The target, the transcription and mRNA export factor ENY2 from Brassica, poses a problem of mixed chemistry. Its helices display leucines, valines and isoleucines among arginines and lysines, so a binder must cover greasy patches while accommodating the charges beside them.

Target sequence: MVLVESGEKENLMELVRDRLVESGWKDEMRIACREHVKKKGRKDVTVDELIRVITPKGRASVPDAVKEELLNRIQKFIQSAAL

The starting binder has 89 residues, with two helices joined by a loop: MKKKKKKKKLEEEIEKAKKAVFLLLMMAIFQFGSILVHELITDPDGKKGAEFTDEDYKKYYKKLKKKYKKAEKELEKVFKKLKKLKKKK

In silico complex, binder last:
Amino acid sequence: MVLVESGEKENLMELVRDRLVESGWKDEMRIACREHVKKKGRKDVTVDELIRVITPKGRASVPDAVKEELLNRIQKFIQSAAL
Amino acid sequence: MKKKKKKKKLEEEIEKAKKAVFLLLMMAIFQFGSILVHELITDPDGKKGAEFTDEDYKKYYKKLKKKYKKAEKELEKVFKKLKKLKKKK
Repeated sequence: MVLVESGEKENLMELVRDRLVESGWKDEMRIACREHVKKKGRKDVTVDELIRVITPKGRASVPDAVKEELLNRIQKFIQSAAL
Repeated sequence: MKKKKKKKKLEEEIEKAKKAVFLLLMMAIFQFGSILVHELITDPDGKKGAEFTDEDYKKYYKKLKKKYKKAEKELEKVFKKLKKLKKKK
């Protein structure tokens, strides 16, 4: 009935997090975050502004290989579960 | 006829699987966003930090938690739809 309810979902989330860290994505986002604060000024930047700036960058920076691996993993699991 | 319907079903499965990928990525981005913002507040040297307070972070964290939960609910809906598409095979 389900993609192994909480188990496979959590496995997929762990995979995503691990691949983003391994690819340098997290470090890249950390740098971008701190550069924005430096440019804007510590007293002038808000949490909402910071997130609004870095979220699109984070989406654009996800390596295609990570997206492909996730897609393949989901498709294989769904095919196996349908049997 | 049957070949055409099978192709449309496969395309729908791929489209929904891609949506699941997007939702998983957004959930991860929300989690890492929370971590990175918190780092700016907790940096003891202050050279890289912002002047956010813990209260400012808590307000953002509540907003982020709602976004994460919404994405999680959508992901569960997508998984259910994928299971239904495969079972009708």

All structures and binding outcomes here are computed estimates, and none has been measured. Each round mutates the parent, the best design so far. Mutated positions always belong to the binder, and the residues they touch belong to the target.

## Round 1

L25M/M26V/Y68G alters L25, which lies against target V62, K67 and L70; M26, against R59; and Y68, which grazes M13. In silico, these mutations should sharply lower affinity. M25 loses L70, while V26 and G68 hold no steady contact, suggesting that the first helix needs fuller coverage here.

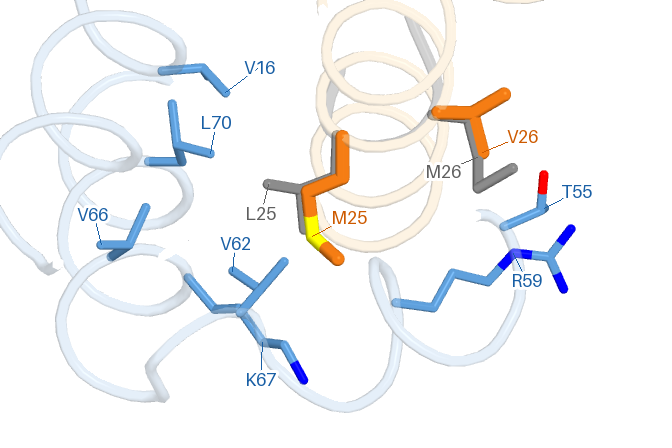
L25M/M26V near target R59, V62, K67 and L70, with old side chains gray, new ones orange and target residues blue. Here and below, any dashes link polar atoms that lie close in one sampled model; the text goes by what most predictions agree on, which may be fewer bonds.

## Round 2

L36A/F52V/F79L shrinks L36, on target M29 and R30; loop residue F52, on V45, T46 and V47; and F79, on L3. This is predicted to make a looser binder than the parent. A36 keeps only R30, V52 only V47, and L79 shifts to K9. Less buried nonpolar surface is a plausible cause.

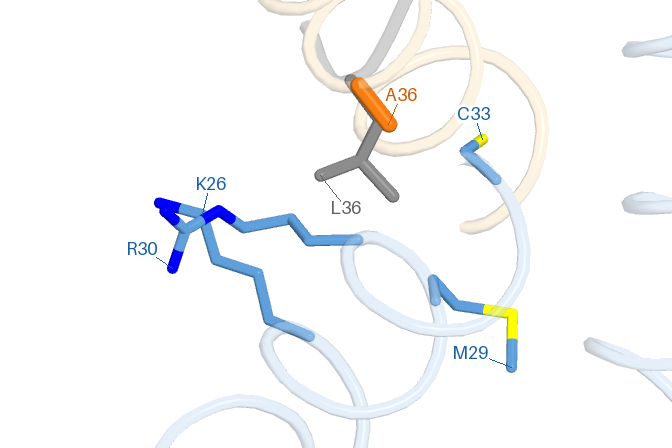
L36A beside target M29 and R30.

## Round 3

V21I/F32A/K83R changes V21, against target K67, L70 and L71; F32, among R17, L20, V21, W25 and K26; and K83, on M1. With these mutations, the binder is expected to bind no differently. A32 retains only W25, I21 trades K67 for I74, and R83 finds F77. New packing around target I74 and I78 may offset the missing ring.

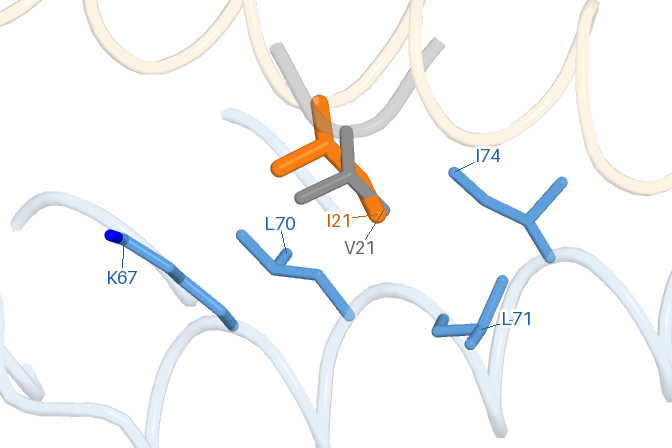
V21I with target K67, L70, L71 and I74.

## Round 4

A50Q/E72H/K86D replaces A50, on target V37; E72, salt-bridged to K9; and K86, on I78 and A82. Predicted affinity falls. D86 keeps its neighbors, but Q50 and H72 lose theirs. Histidine is mostly uncharged, so the missing ion pair may contribute.

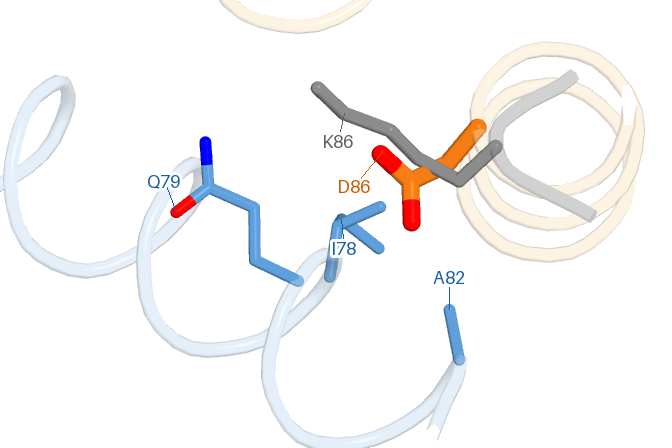
K86D near target I78, Q79 and A82.

## Round 5

L24I/E72D/K83R involves L24, on target L12 and M13, along with E72 at K9 and K83 at M1. The modelled result is neither tighter nor looser. I24 adds V16 and L70, D72 preserves the salt bridge, and R83 moves to F77. Each swap conserves side-chain character, which probably explains the tolerance.

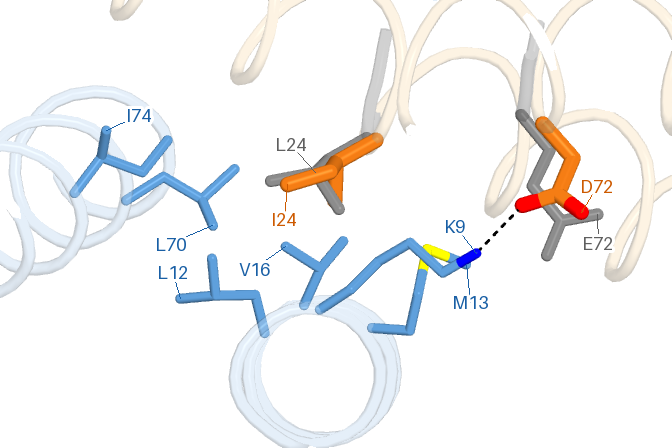
L24I/E72D with target K9, L12, M13, V16 and L70.

## Round 6

L40M/K63I/K83I changes L40, among target C33, R34, V37 and L50; K63, salt-bridged to D48; and K83, on M1. So mutated, the binder is predicted to bind better, and it becomes the parent. M40 keeps the same partners, I63 gives up the bridge, and I83 settles on I78 and A81. That nonpolar match may help, although no mutation is tested alone.

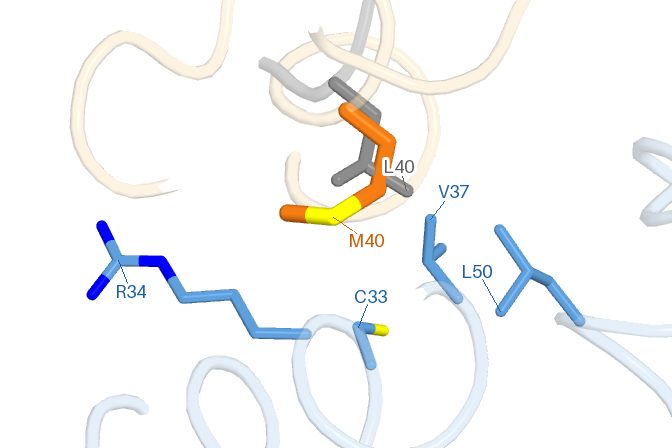
L40M among target C33, R34, V37 and L50.

## Round 7

G46Y/G49W/F79N replaces loop glycines G46, without steady contact, and G49, brushing target R42, plus F79, now on L3, I74, F77 and I78. In silico, affinity should drop. Y46 finds no partner, W49 reaches V37, and N79 keeps only L3. Binder E51 also loses its backbone hydrogen bond to R42. Both loop distortion and lost aromatic packing could matter.

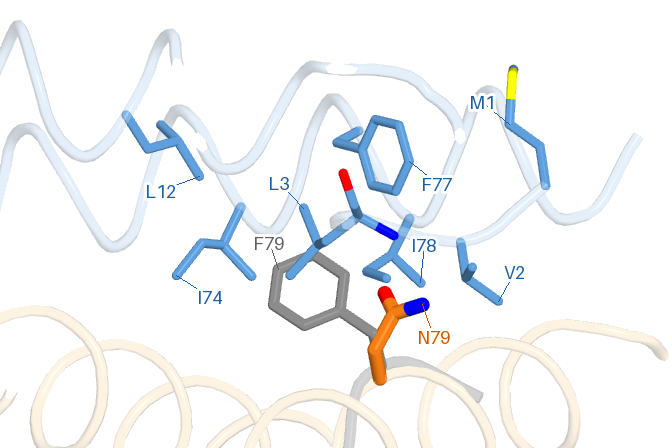
F79N near target L3, I74, F77 and I78.

## Round 8

A17I/G46D/K86Q alters A17, barely reaching target L71 and I74; the unengaged G46; and K86, on I78, Q79 and A82. Computed binding roughly matches the parent's. I17 packs against L71 and Q75, D46 stays unengaged, and Q86 keeps all its neighbors, so position 86 seems not to need a charge. The parent stays.

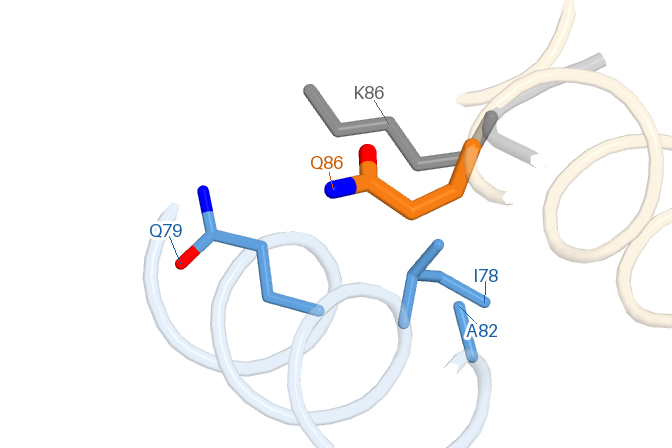
K86Q beside target I78, Q79 and A82.

## Round 9

A17G/A20R/E72A changes A17 and A20, both skimming target I74, and E72, paired with K9. The binder is expected to bind far worse. No reliable complex emerges, so contacts cannot explain why. Glycine may weaken the helix, arginine may crowd a greasy patch, and alanine cannot form a salt bridge.

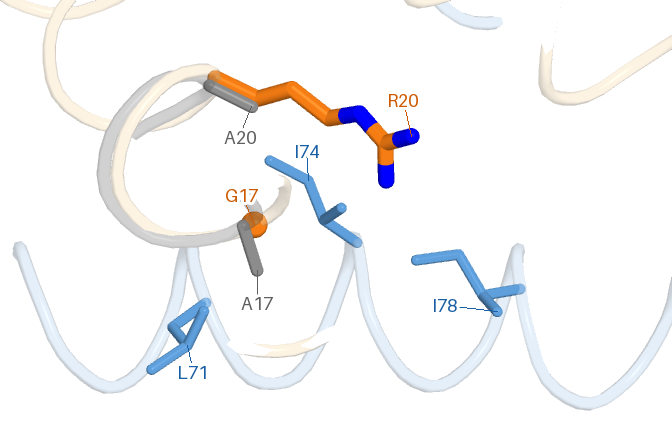
A17G/A20R near target L71, I74 and I78.

## Round 10

A28F/M40V/Y68W replaces A28, on target V16; M40, on C33, R34, V37 and L50; and Y68, grazing K9 and M13. Computed affinity decreases. F28 spreads across M13, V16, R17, L20 and W25, W68 remains peripheral, and V40 loses C33 and L50. Binder Q31 loses its hydrogen bond to R17, hinting that the added bulk displaces neighbors.

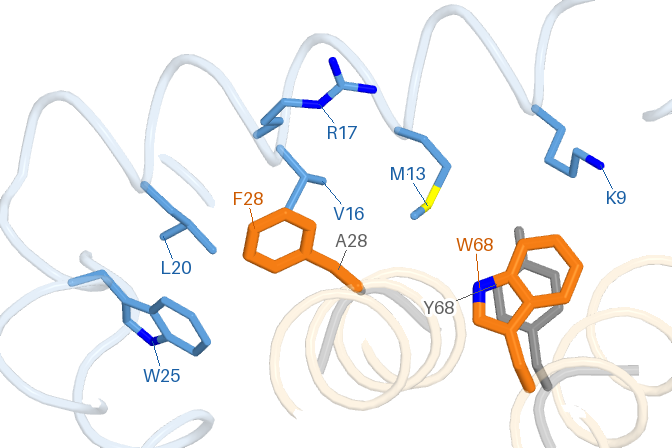
A28F/Y68W with target K9, M13, V16, R17 and W25.

## Round 11

L24Y/I29Y/G49Y puts tyrosine at L24, on target L12, M13, L70 and I74; I29, on W25, T55 and R59; and G49, near R42. This is predicted to give a much looser binder. Its placement is too uncertain to read contacts, but large, polar-tipped rings may not fit where the aliphatic side chains sit.

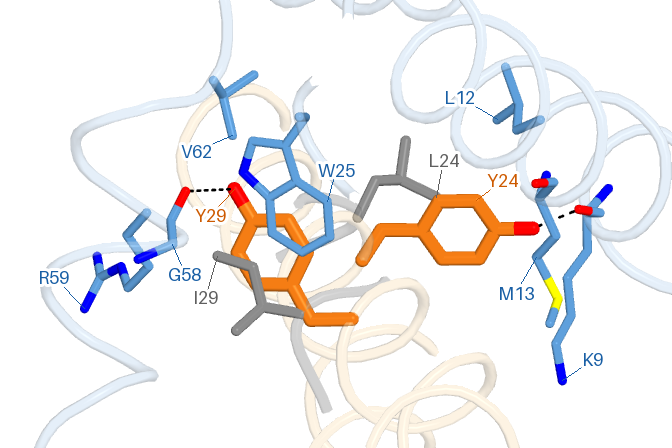
L24Y/I29Y near target L12, M13, W25 and R59.

## Round 12

E39P/D43W/I83L changes E39 and D43, salt-bridged to target R30 and R34 respectively, and I83, on I78 and A81. The mutant is expected to bind far worse. The model cannot dock it convincingly, leaving the cause open. Two acids disappear beside arginines, and proline may disrupt the first helix.

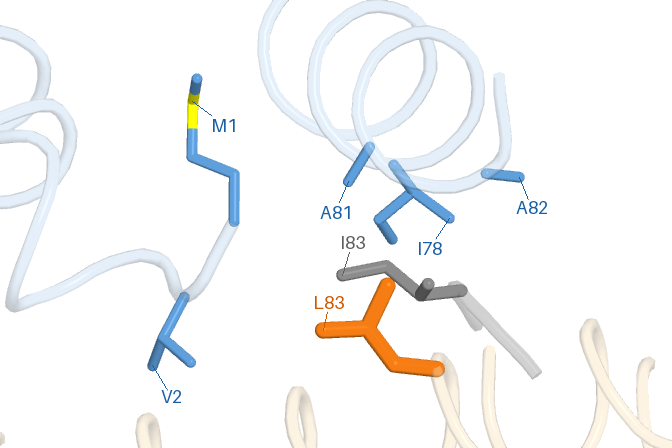
I83L near target I78, A81 and A82.

## Round 13

A20L/E51Q/F79Q alters A20, skimming target I74; E51, against R42 and K43; and F79, on L3, I74, F77 and I78. In silico, this should lower affinity. L20 packs on I74, but Q51 loses K43 and the backbone bond to R42. Q79 hydrogen-bonds to L3's backbone, probably a poor exchange for the nonpolar cluster it leaves.

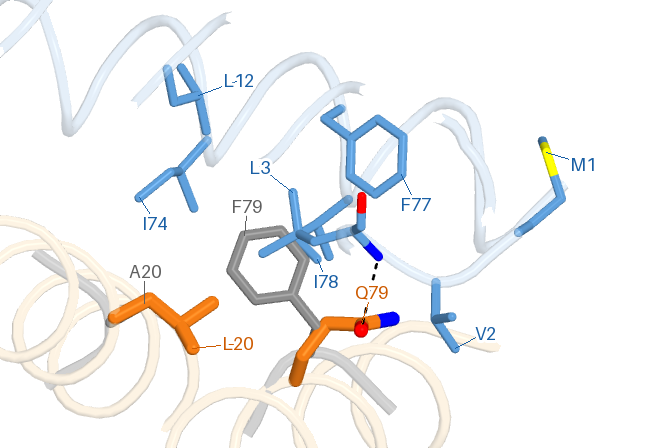
F79Q/A20L with target V2, L3, I74, F77 and I78.

## Round 14

A17I/Y60G/L75F changes A17, close to target L71 and I74; Y60, on V47, D48 and I51; and L75, on L3. This is predicted to make a tighter binder, which becomes the parent. I17 engages L71, I74, Q75 and I78, F75 meets K9, and G60 largely lets go. Binder E39 and T42 gain backbone hydrogen bonds with R34. Since A17I also appears in the neutral round 8, any benefit from it probably depends on its companions.

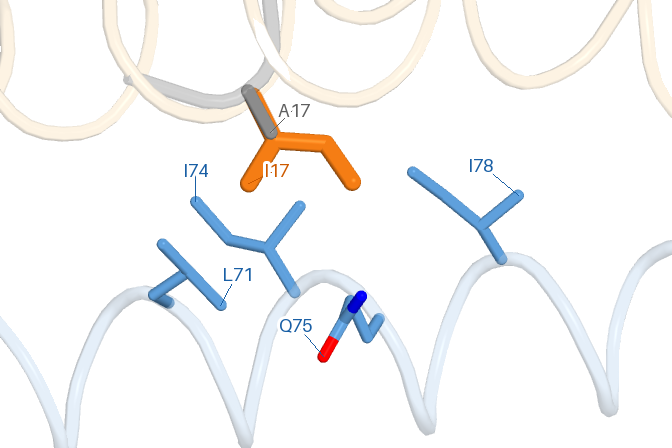
A17I against target L71, I74, Q75 and I78.

## Round 15

E51I/E55G/L64A replaces E51, held to target R42 by a salt bridge and backbone bond; the unengaged E55; and L64, on I51. The binder is predicted to bind worse. Its new I51 scarcely reaches R42, A64 only brushes target V47 and I51, and G55 stays free. The backbone bonds with R34 also vanish, suggesting a loosened loop.

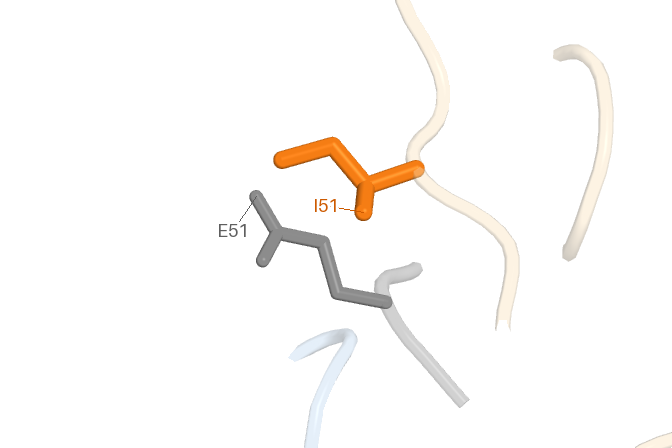
E51I, with the old binder laid onto the new pose and no target residue close enough to draw.

## Round 16

F30Y/K48L/K65G alters F30, grazing target T55; K48, grazing R42; and the unengaged K65. Predicted affinity declines. Y30 and G65 add no contacts, while L48 meets K38. Binder V37 loses L50 and E39 loses its backbone bond to R34, so the cost may be indirect.

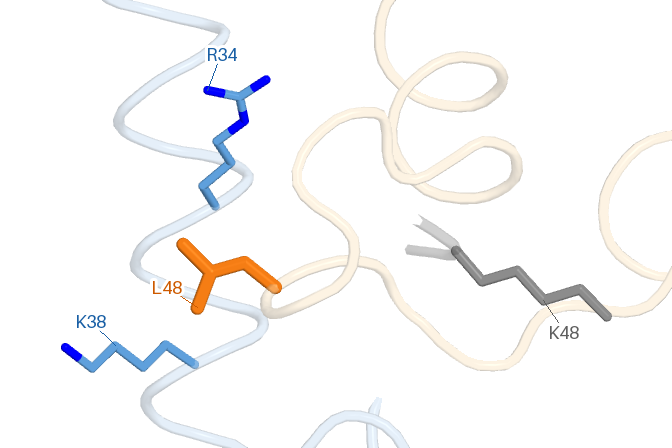
K48L near target R34 and K38, with the old binder laid onto the new pose.

## Round 17

G46D/K48L/K86Q changes the unengaged G46; K48, near target R42; and K86, on I78 and A82. Modelled binding is looser. D46 forms a salt bridge with R34, L48 meets K38, and Q86 adds Q79, yet binder V37 again loses L50. G46D and K86Q are tolerated in round 8, on an earlier parent, so suspicion falls on K48L.

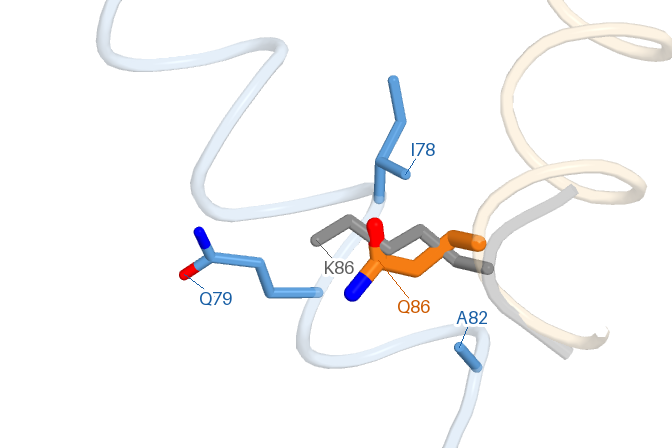
K86Q with target I78, Q79 and A82.

## Round 18

K48L/F79M/K86Q revisits K48, near target R42, and K86, on I78 and A82, together with F79, now on E5, E8 and F77. The mutant is expected to bind worse. L48 meets R34, M79 lies on I74 and F77, and Q86 adds Q79. Binder V37 loses L50, as in every K48L variant, hinting that this loop mutation disturbs nearby packing.

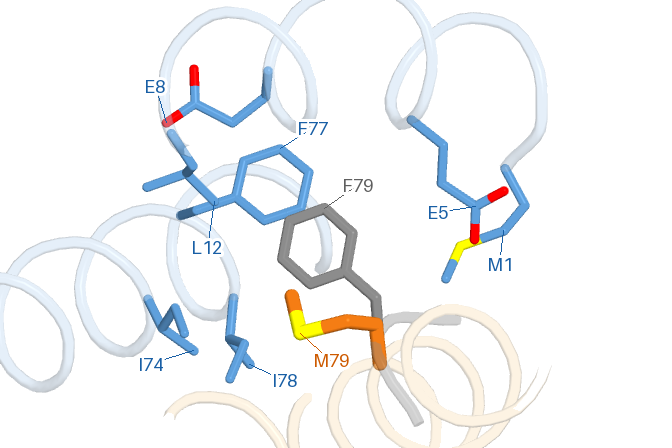
F79M near target E5, E8, I74 and F77.

## Round 19

L25I/F32Q/F52L changes L25, on target V62, K67 and L70; F32, on R17, L20, V21, W25 and K26; and F52, on V45, T46, V47 and L50. In silico, affinity should fall. I25 loses L70, Q32 touches only W25, K26 and M29, and L52 keeps only T46 and V47. Thinner nonpolar coverage is the probable cause, though round 3 tolerates losing F32.

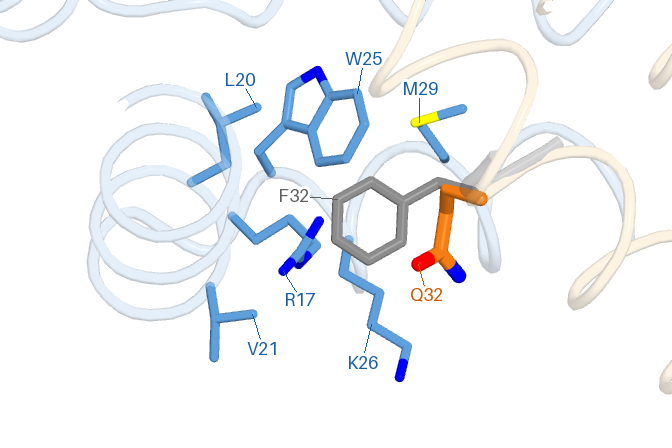
F32Q near target R17, L20, V21, W25, K26 and M29.

## What the target asks of a binder

The best design comes from round 14 and carries A17I/L40M/Y60G/K63I/L75F/K83I. It is predicted to bind far better than the start, with a confidently modelled interface: MKKKKKKKKLEEEIEKIKKAVFLLLMMAIFQFGSILVHEMITDPDGKKGAEFTDEDYKKGYKILKKKYKKAEKEFEKVFKKLIKLKKKK

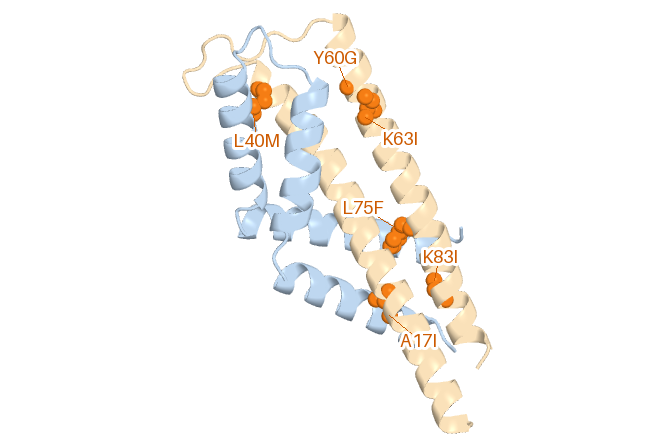
The final complex, with the target pale blue, the binder pale orange and side chains that differ from the start as orange spheres.

The predictions favor a nonpolar face on the binder's first helix: isoleucine at 17, valine or isoleucine at 21, leucine or isoleucine at 24, and leucine at 25, together covering target L12, M13, L70, L71 and I74. Binder I29, F32, L36, V37 and M40 extend that face. Phenylalanine is favored at 52 and 79, where every replacement accompanies weaker predicted binding.

Around this core, the predictions favor acids at binder 39, 51 and 72, facing target R30, R42 and K9, while the salt bridge to target D48 appears dispensable. They disfavor large rings at 24, 28, 29 and 49, proline at 39, and leucine at 48. Because mutations always arrive in groups, these preferences remain inferences, and extra contacts at one position do not guarantee a better predicted complex.